Minibinder variants against a Lactobacillaceae YdhG-like domain-containing protein

Target, the YdhG-like protein or possibly one domain of it: MSPIPGYIAQAPAAQQAQLTAMYHLLQAALPDATEKMSYGMPAFYQDKPVAYFGATKHHLGFYPTSSPIVQFRTDLAAYPTSKGAVQFAYDQPLPEDLITAMVQFRLKEIQNNQ

Starting binder, 74 residues: SAEEARERLRQAQLRALRRLRRKTRRAKRRGNPQAALVLRKIDKLTKRLIREPAFAEAETEMQIVIDYMQDLVD

The predicted pose of the binder on its target:
């Protein structure tokens, strides 16, 4: 049983819609991944970590690992981004196709290293 | 050399954790409710990084954790 719905249910109500949207998006993109809590946030694993996300006070944090951030640098220009993090404002819709592409790129990277 | 590059990475991660620790202590003084938890995680990661040289080679997870903790205390 995934611990992620419990995490979302404990978040402030104003954040829950976007957390739920991210969760369902990652489930659809990574249907074979293990869902667990890692470092205090939702994580998707398939042999290695694929992606994490977590609520912060000011934004939804998305942590797709550094390689997708480098690969999709141009597409991420509209979002505050660091070496391992992308920030999504709670009052804006998630870029669903971009997030999907990033996690599938990472999953393929993991599979190619096996 | 690959050994020198790994040592540079380990030292960079230790520096990043020290900077984050200072930021987190300031956040704690300002009443950030997650700061105490983040301080404990910083100290645990720092000890592990010192004890386990190969832990630094898992740089992807270390960087994610540092970024997340920084986001929590911003």
């Amino acid at each position: 049983m995934s611990p992620i719905p419990g995490y979302i249910a404990q978040a402030p109500a104003a954040q829950q819609a976007q957390l739920t949207a991210m969760y369902h998006l990652l489930q659809a993109a990574l249907p074979d991944a293990t869902e667990k809590m890692s470092y205090g946030m939702p994580a998707f694993y398939q042999d290695k970590p694929v992606a994490y996300f977590g609520a912060t006070k000011h934004h939804l944090g998305f942590y797709p690992t550094s390689s997708p951030i480098v690969q999709f640098r141009t597409d991420l220009a509209a979002y505050p981004t660091s070496k391992g993090a992308v920030q999504f404002a709670y009052d804006q819709p998630l870029p669903e196709d971009l997030i999907t592409a990033m996690v599938q790129f990472r999953l393929k990277e993991i599979q190619n290293n096996q | 050399s690959a050994e020198e590059a790994r040592e540079r990475l380990r030292q960079a991660q230790l520096r990043a954790l020290r900077r984050l620790r200072r930021k987190t202590r300031r956040a704690k003084r300002r009443g950030n409710p997650q700061a105490a938890l983040v301080l404990r995680k910083i100290d645990k990661l720092t000890k592990r990084l010192i004890r386990e040289p190969a832990f630094a080679e898992a740089e992807t997870e270390m960087q994610i954790v540092i970024d997340y903790m920084q986001d929590l205390v911003d």

The site on the target combines strand residues, including M41, Y52 and Y63, with loops that carry Y39, T65 and the stretch from S82 to A85. The binder meets it mainly through helix 4, which presents I64, V65 and Y68 among the polar E61, Q63, D67 and D71. All structures and binding effects described here are computed, and none is measured. Every mutation is in the binder, and each mutant is made from and compared with the parent sequence, meaning the best design up to that point.

D67→H, in helix 4, leaves predicted affinity about the same. The aspartate hydrogen bonds to target S82 and the backbone of G84, whereas histidine only grazes these residues and target Y63. Elsewhere, binder L45 gains contact with target Y39 and binder Y68 with target G54, which may offset the lost bonds. The parent sequence keeps D67.

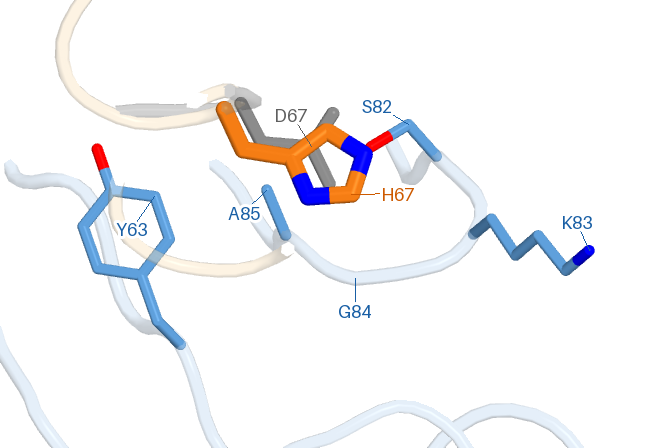
D67→H near target Y63, S82 and G84, with the old side chain in gray, the new one in orange and target residues in blue. Dashes in these pictures mark polar contacts in a single prediction; a bond that most other predictions lack is treated as absent in the text.

V65→L, also in helix 4, is predicted to bind about as tightly as the parent sequence. Both side chains rest against target Y39, and the extra carbon of leucine finds no new partner. Valine stays.

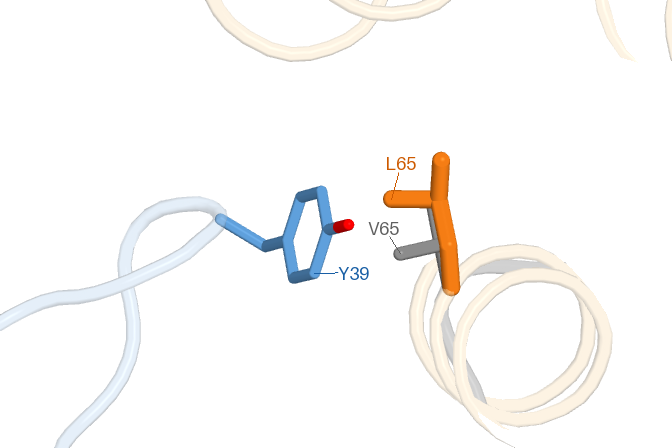
V65→L beside target Y39.

With I64→N/V65→W, predicted affinity decreases. In the parent sequence, I64 lies against target Y52, Y63 and T65, while V65 meets target Y39. The mutant cannot be placed reliably, so its contacts are unknown. A polar amide among aromatic rings and a bulky indole next door are both plausible costs, and the pair is dropped.

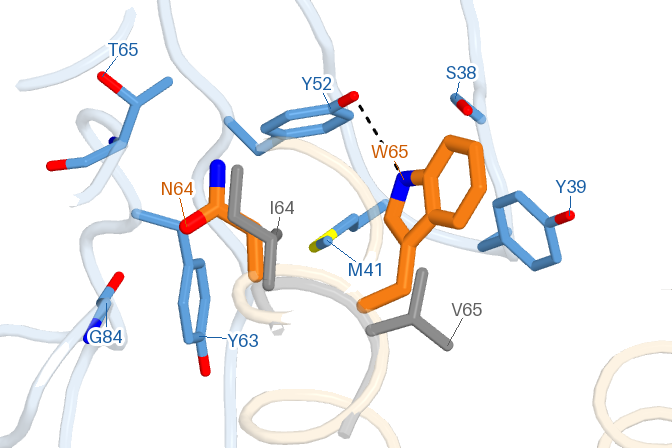
I64→N/V65→W with target Y39, Y52, Y63 and T65.

The mutant K41→L/Y68→E is predicted to bind more weakly. Binder K41, in helix 2, only brushes target Y39, but Y68 contacts target M41 and Y63 and hydrogen bonds to the backbone of G40. Putting a charge in place of that ring could be costly, although the mutant's binding mode is uncertain and the two effects cannot be separated here. The parent sequence stands.

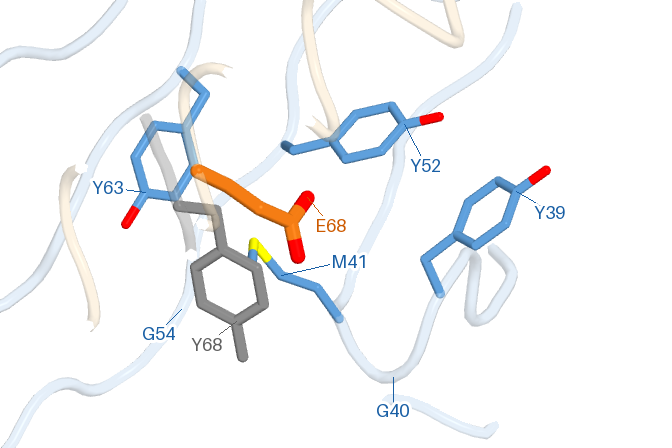
Y68→E with target G40, M41 and Y63.

Predicted affinity decreases for E61→Y/I64→Y, both in helix 4. The original E61 hydrogen bonds to target Y39, Y45 and Y52, and I64 also meets target Y52. No dependable model of the mutant complex emerges. The loss may come from removing a carboxylate that suits tyrosine hydroxyls, from crowding by two new rings, or from both. Neither mutation is kept.

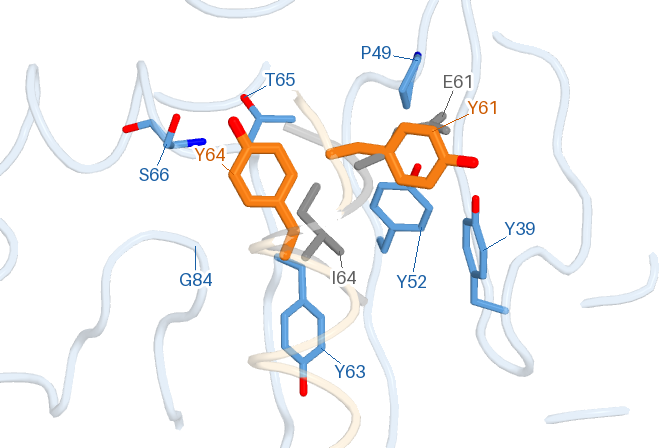
E61→Y/I64→Y laid onto the pose of the parent sequence, with target Y39, Y52 and Y63.

Q63→T makes no appreciable difference to predicted affinity. Threonine leans against target K83 just as glutamine does, so this contact between helix 4 and the target loop does not seem to need a long side chain. The parent sequence is unchanged.

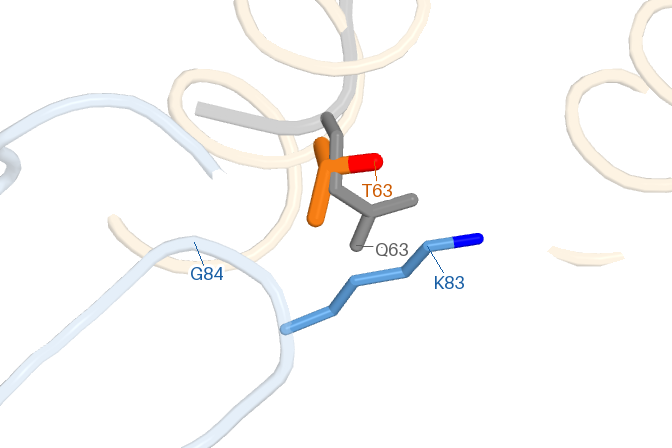
Q63→T beside target K83 and G84.

Q63→D/D71→L is predicted to bind more weakly and is set aside. In the parent sequence, Q63 contacts target K83, and D71, near the end of helix 4, hydrogen bonds to target H59 and Y63. Leucine cannot form those bonds and may put unwelcome nonpolar bulk beside polar groups. That reading is tentative, because two residues change and the mutant's placement is unresolved.

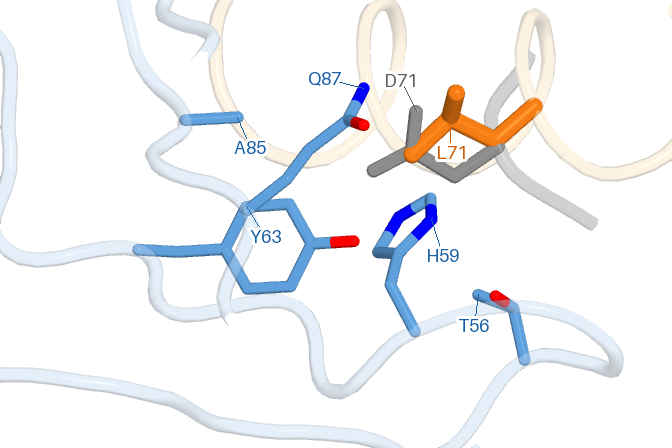
D71→L with target T56, H59 and Y63.

For I64→F/D71→S, predicted affinity decreases. Phenylalanine is hydrophobic like isoleucine, but its rigid ring may fit poorly against target Y52 and Y63. Serine removes the carboxylate that bonds to target H59 and Y63. Without a trustworthy structure or a single mutant for comparison, neither takes the blame alone, and both are discarded.

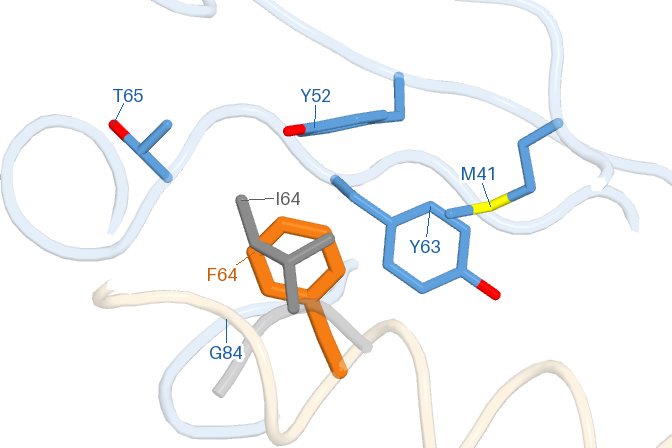
I64→F among target M41, Y52, Y63 and T65.

D67→E/Y68→L comes out about level with the parent sequence in predicted affinity. Glutamate preserves the hydrogen bonds to target S82 and the G84 backbone. Leucine gives up the bond to target G40 but still covers M41 and Y63 and also reaches Y52, suggesting that nonpolar contact is much of what binder position 68 supplies. Binder L72 gains contact with target M41, while binder D71 loses target H59. The pair is not carried forward.

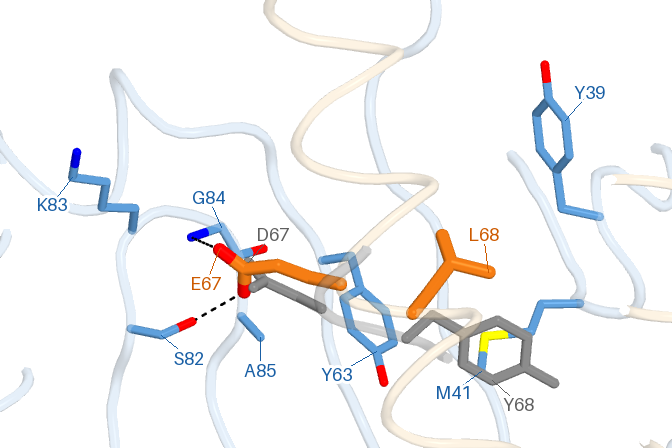
D67→E/Y68→L with target M41, Y63, S82 and G84.

L72→P, near the end of helix 4, is predicted to bind more weakly. The leucine makes only glancing contact with target A55, so lost packing hardly explains the result. Proline lacks the backbone NH that a helix needs and probably distorts this segment, though the modelled complex is too uncertain to show it. L72 stays.

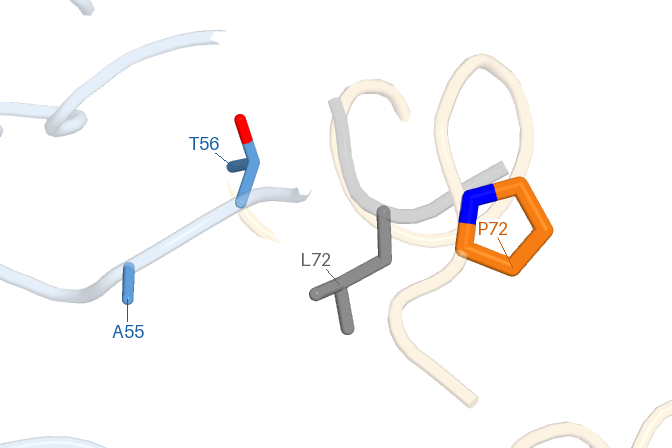
L72→P near target A55 and T56.

With I64→T/V65→I, predicted affinity is essentially unchanged. Binder T64 retains contact with target Y52 and Y63 while losing T65, and binder I65 still meets target Y39. Threonine branches at the beta carbon, as isoleucine does, and this compact shape may let it fit despite its hydroxyl. The parent sequence remains as it is.

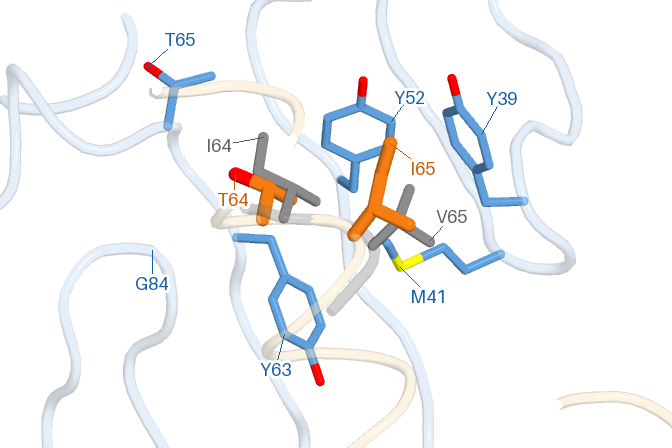
I64→T/V65→I with target Y39, Y52, Y63 and T65.

The mutant K41→L/Q63→D is predicted to bind more tightly. From helix 2, leucine settles against target Y39, which lysine only skims, and a nonpolar side chain suits that ring. D63 has less contact with target K83 than glutamine does, although their opposite charges may attract. Binder Y68 gains target G54, and binder D67 loses its bond to the target G84 backbone. Neither mutation is tested alone, but both appear in earlier unfavorable pairs, which points to Y68→E and D71→L as the likelier problems there. This mutant becomes the parent sequence.

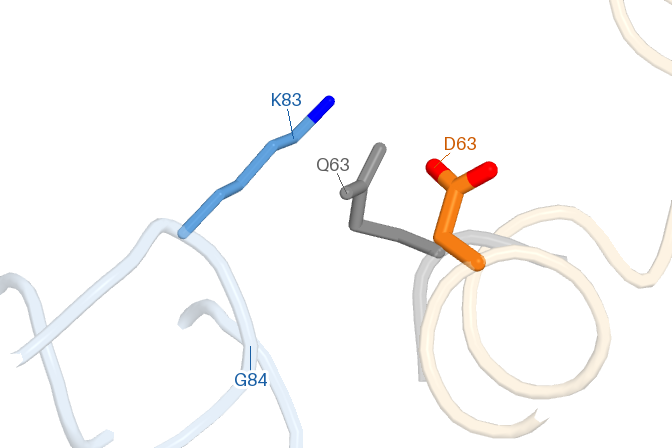
Q63→D beside target K83 and G84.

E59→G, in the loop before helix 4, has little effect on predicted affinity. The glutamate forms a salt bridge with target K83, whereas glycine has no lasting contact with the target. Binder D63 now lies against that lysine and may compensate. The parent sequence is retained.

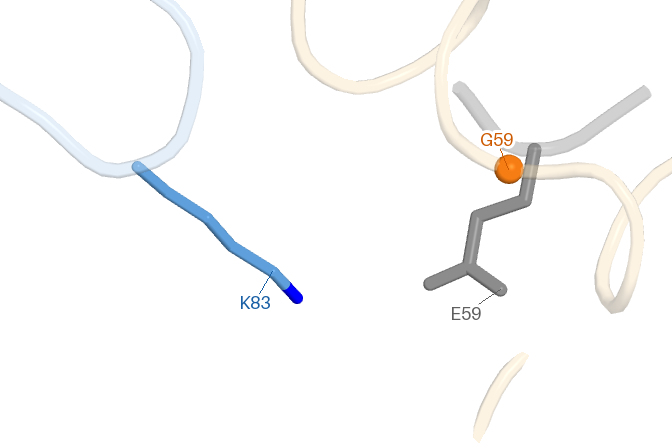
E59→G near target K83.

For E59→G/D71→G, predicted affinity increases. Since E59→G alone is neutral, the gain probably comes from D71→G, at least in this background. Position 71 loses its hydrogen bonds to target H59 and Y63 and keeps only faint contact with target T56 and K57. New packing appears elsewhere, between binder T60, E61 and D67 and target S66, Y39 and Y63, respectively. Removing the side chain may let the helix seat better, which leucine at this position would not allow. Both glycines join the parent sequence.

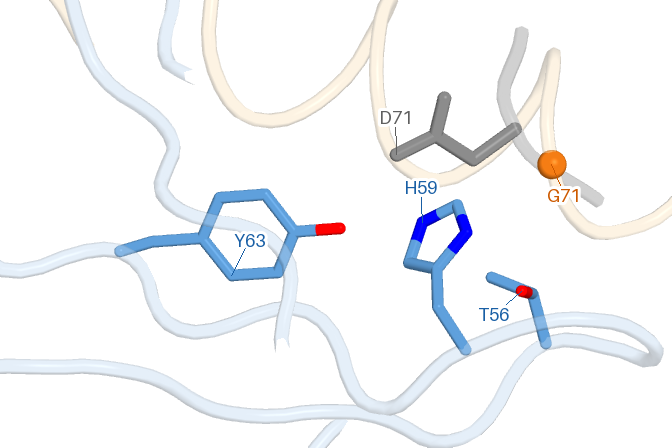
D71→G with target T56, H59 and Y63.

E61→P/D63→E is predicted to bind more weakly. In the parent sequence, E61 hydrogen bonds to target Y39 and D63 now forms a salt bridge with target K83. Both interactions disappear, leaving proline in slight contact with target Y52 and the longer glutamate just grazing K83. Keeping the negative charge does not preserve the bridge here, perhaps because proline also disturbs the start of helix 4. The pair is rejected.

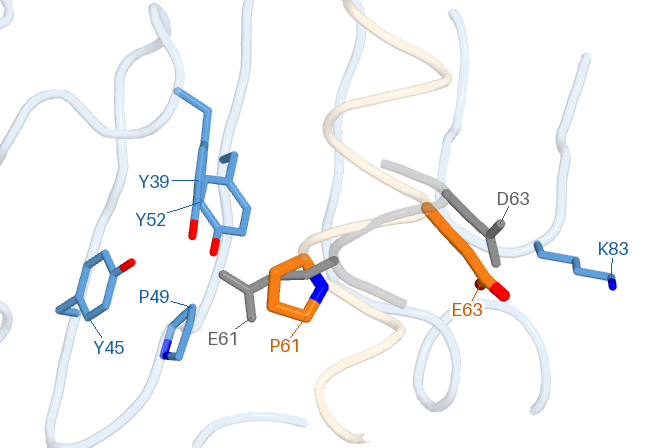
E61→P/D63→E with target Y39, Y52 and K83.

With I64→Q, predicted affinity decreases sharply. Glutamine still contacts target Y52, Y63 and G84 and even adds a hydrogen bond to the backbone of target T65, while binder E61 loses its bond to target Y39. The added bond probably cannot repay the cost of burying a flexible, polar side chain among aromatic rings. I64 stays.

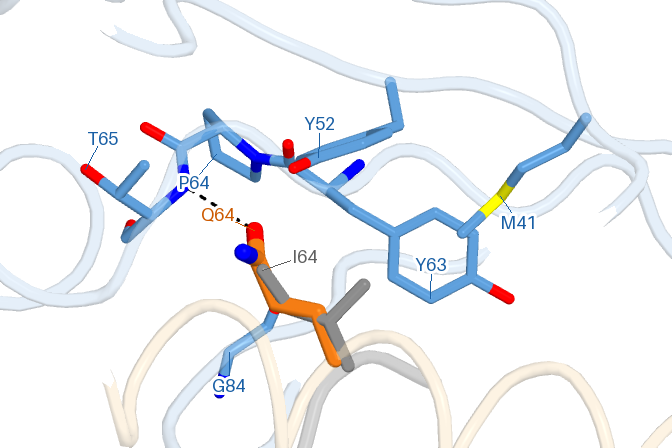
I64→Q among target Y52, Y63, T65 and G84.

I64→W/L72→T is predicted to bind far more weakly. Tryptophan keeps target Y52, Y63 and G84 as neighbors and exchanges T65 for M41, while position 72 remains marginal near target A55. Binder Y68 and the G71 backbone gain hydrogen bonds to target Y7 and K57, respectively. However, the salt bridge from binder D63 to target K83 breaks, and binder T60 and D67 lose their packing against target S66 and Y63. The large indole plausibly shifts the helix, although L72→T may contribute. Neither is adopted.

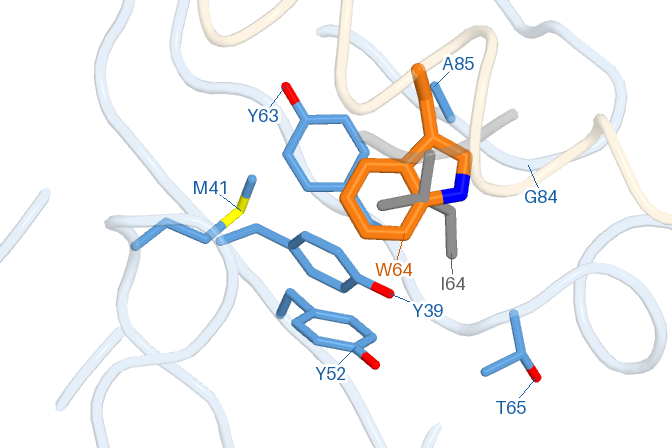
I64→W among target M41, Y52, Y63 and G84.

Predicted affinity increases with V65→A. Alanine maintains the contact that valine makes with target Y39, and binder Y68, a turn farther along, gains a hydrogen bond to target Y7. Leucine and isoleucine bring no advantage at this position in earlier backgrounds, so a methyl group seems sufficient. Alanine also favors helix formation and may allow a closer approach. The mutation is kept.

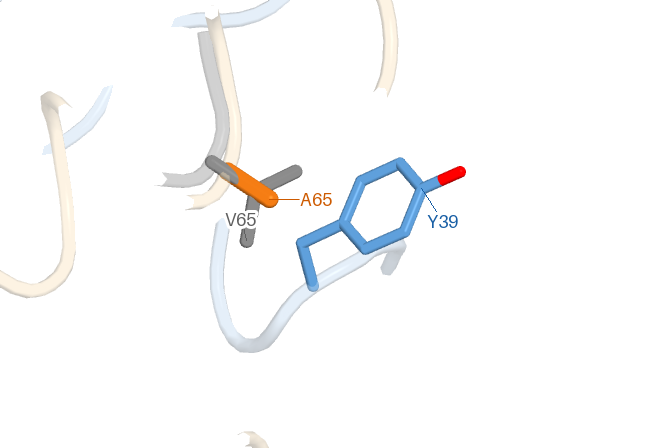
V65→A beside target Y39.

The best design of the series carries K41→L/E59→G/Q63→D/V65→A/D71→G. It is predicted to bind far more tightly than the starting binder, and its interface is modelled with confidence.

Final binder: SAEEARERLRQAQLRALRRLRRKTRRAKRRGNPQAALVLRLIDKLTKRLIREPAFAEAGTEMDIAIDYMQGLVD

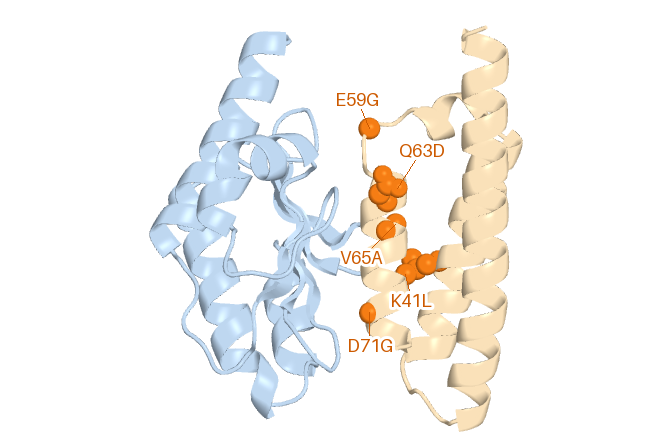
The whole final complex, with the target in pale blue, the binder in pale orange and side chains that differ from the start as orange spheres.

Against this target, the predictions favor a helix with a compact, beta-branched side chain at binder position 64, lying against target Y52 and Y63. Isoleucine serves, and threonine is tolerated in the one pair tested. Position 68 appears to need substantial nonpolar surface, tyrosine or leucine, over target M41 and Y63. Around target Y39, the favored arrangement is binder L41 and L45 from helix 2, a hydrogen-bonding E61 and a small A65. Binder D63 pairs with target K83, and binder D67 bonds to target Y63, although position 67 tolerates other polar residues in the starting background. Glycine is favored at 71, in the company of G59, even at the cost of hydrogen bonds.

The predictions argue most clearly against glutamine at binder position 64 and also disfavor proline at 72. On the less certain evidence of paired mutations, they advise against asparagine or aromatic rings at 64, proline or tyrosine at 61, tryptophan at 65, glutamate at 68 and leucine at 71. Overall, they favor a close fit of the helix against the target's tyrosines over added bulk or extra hydrogen bonds alone.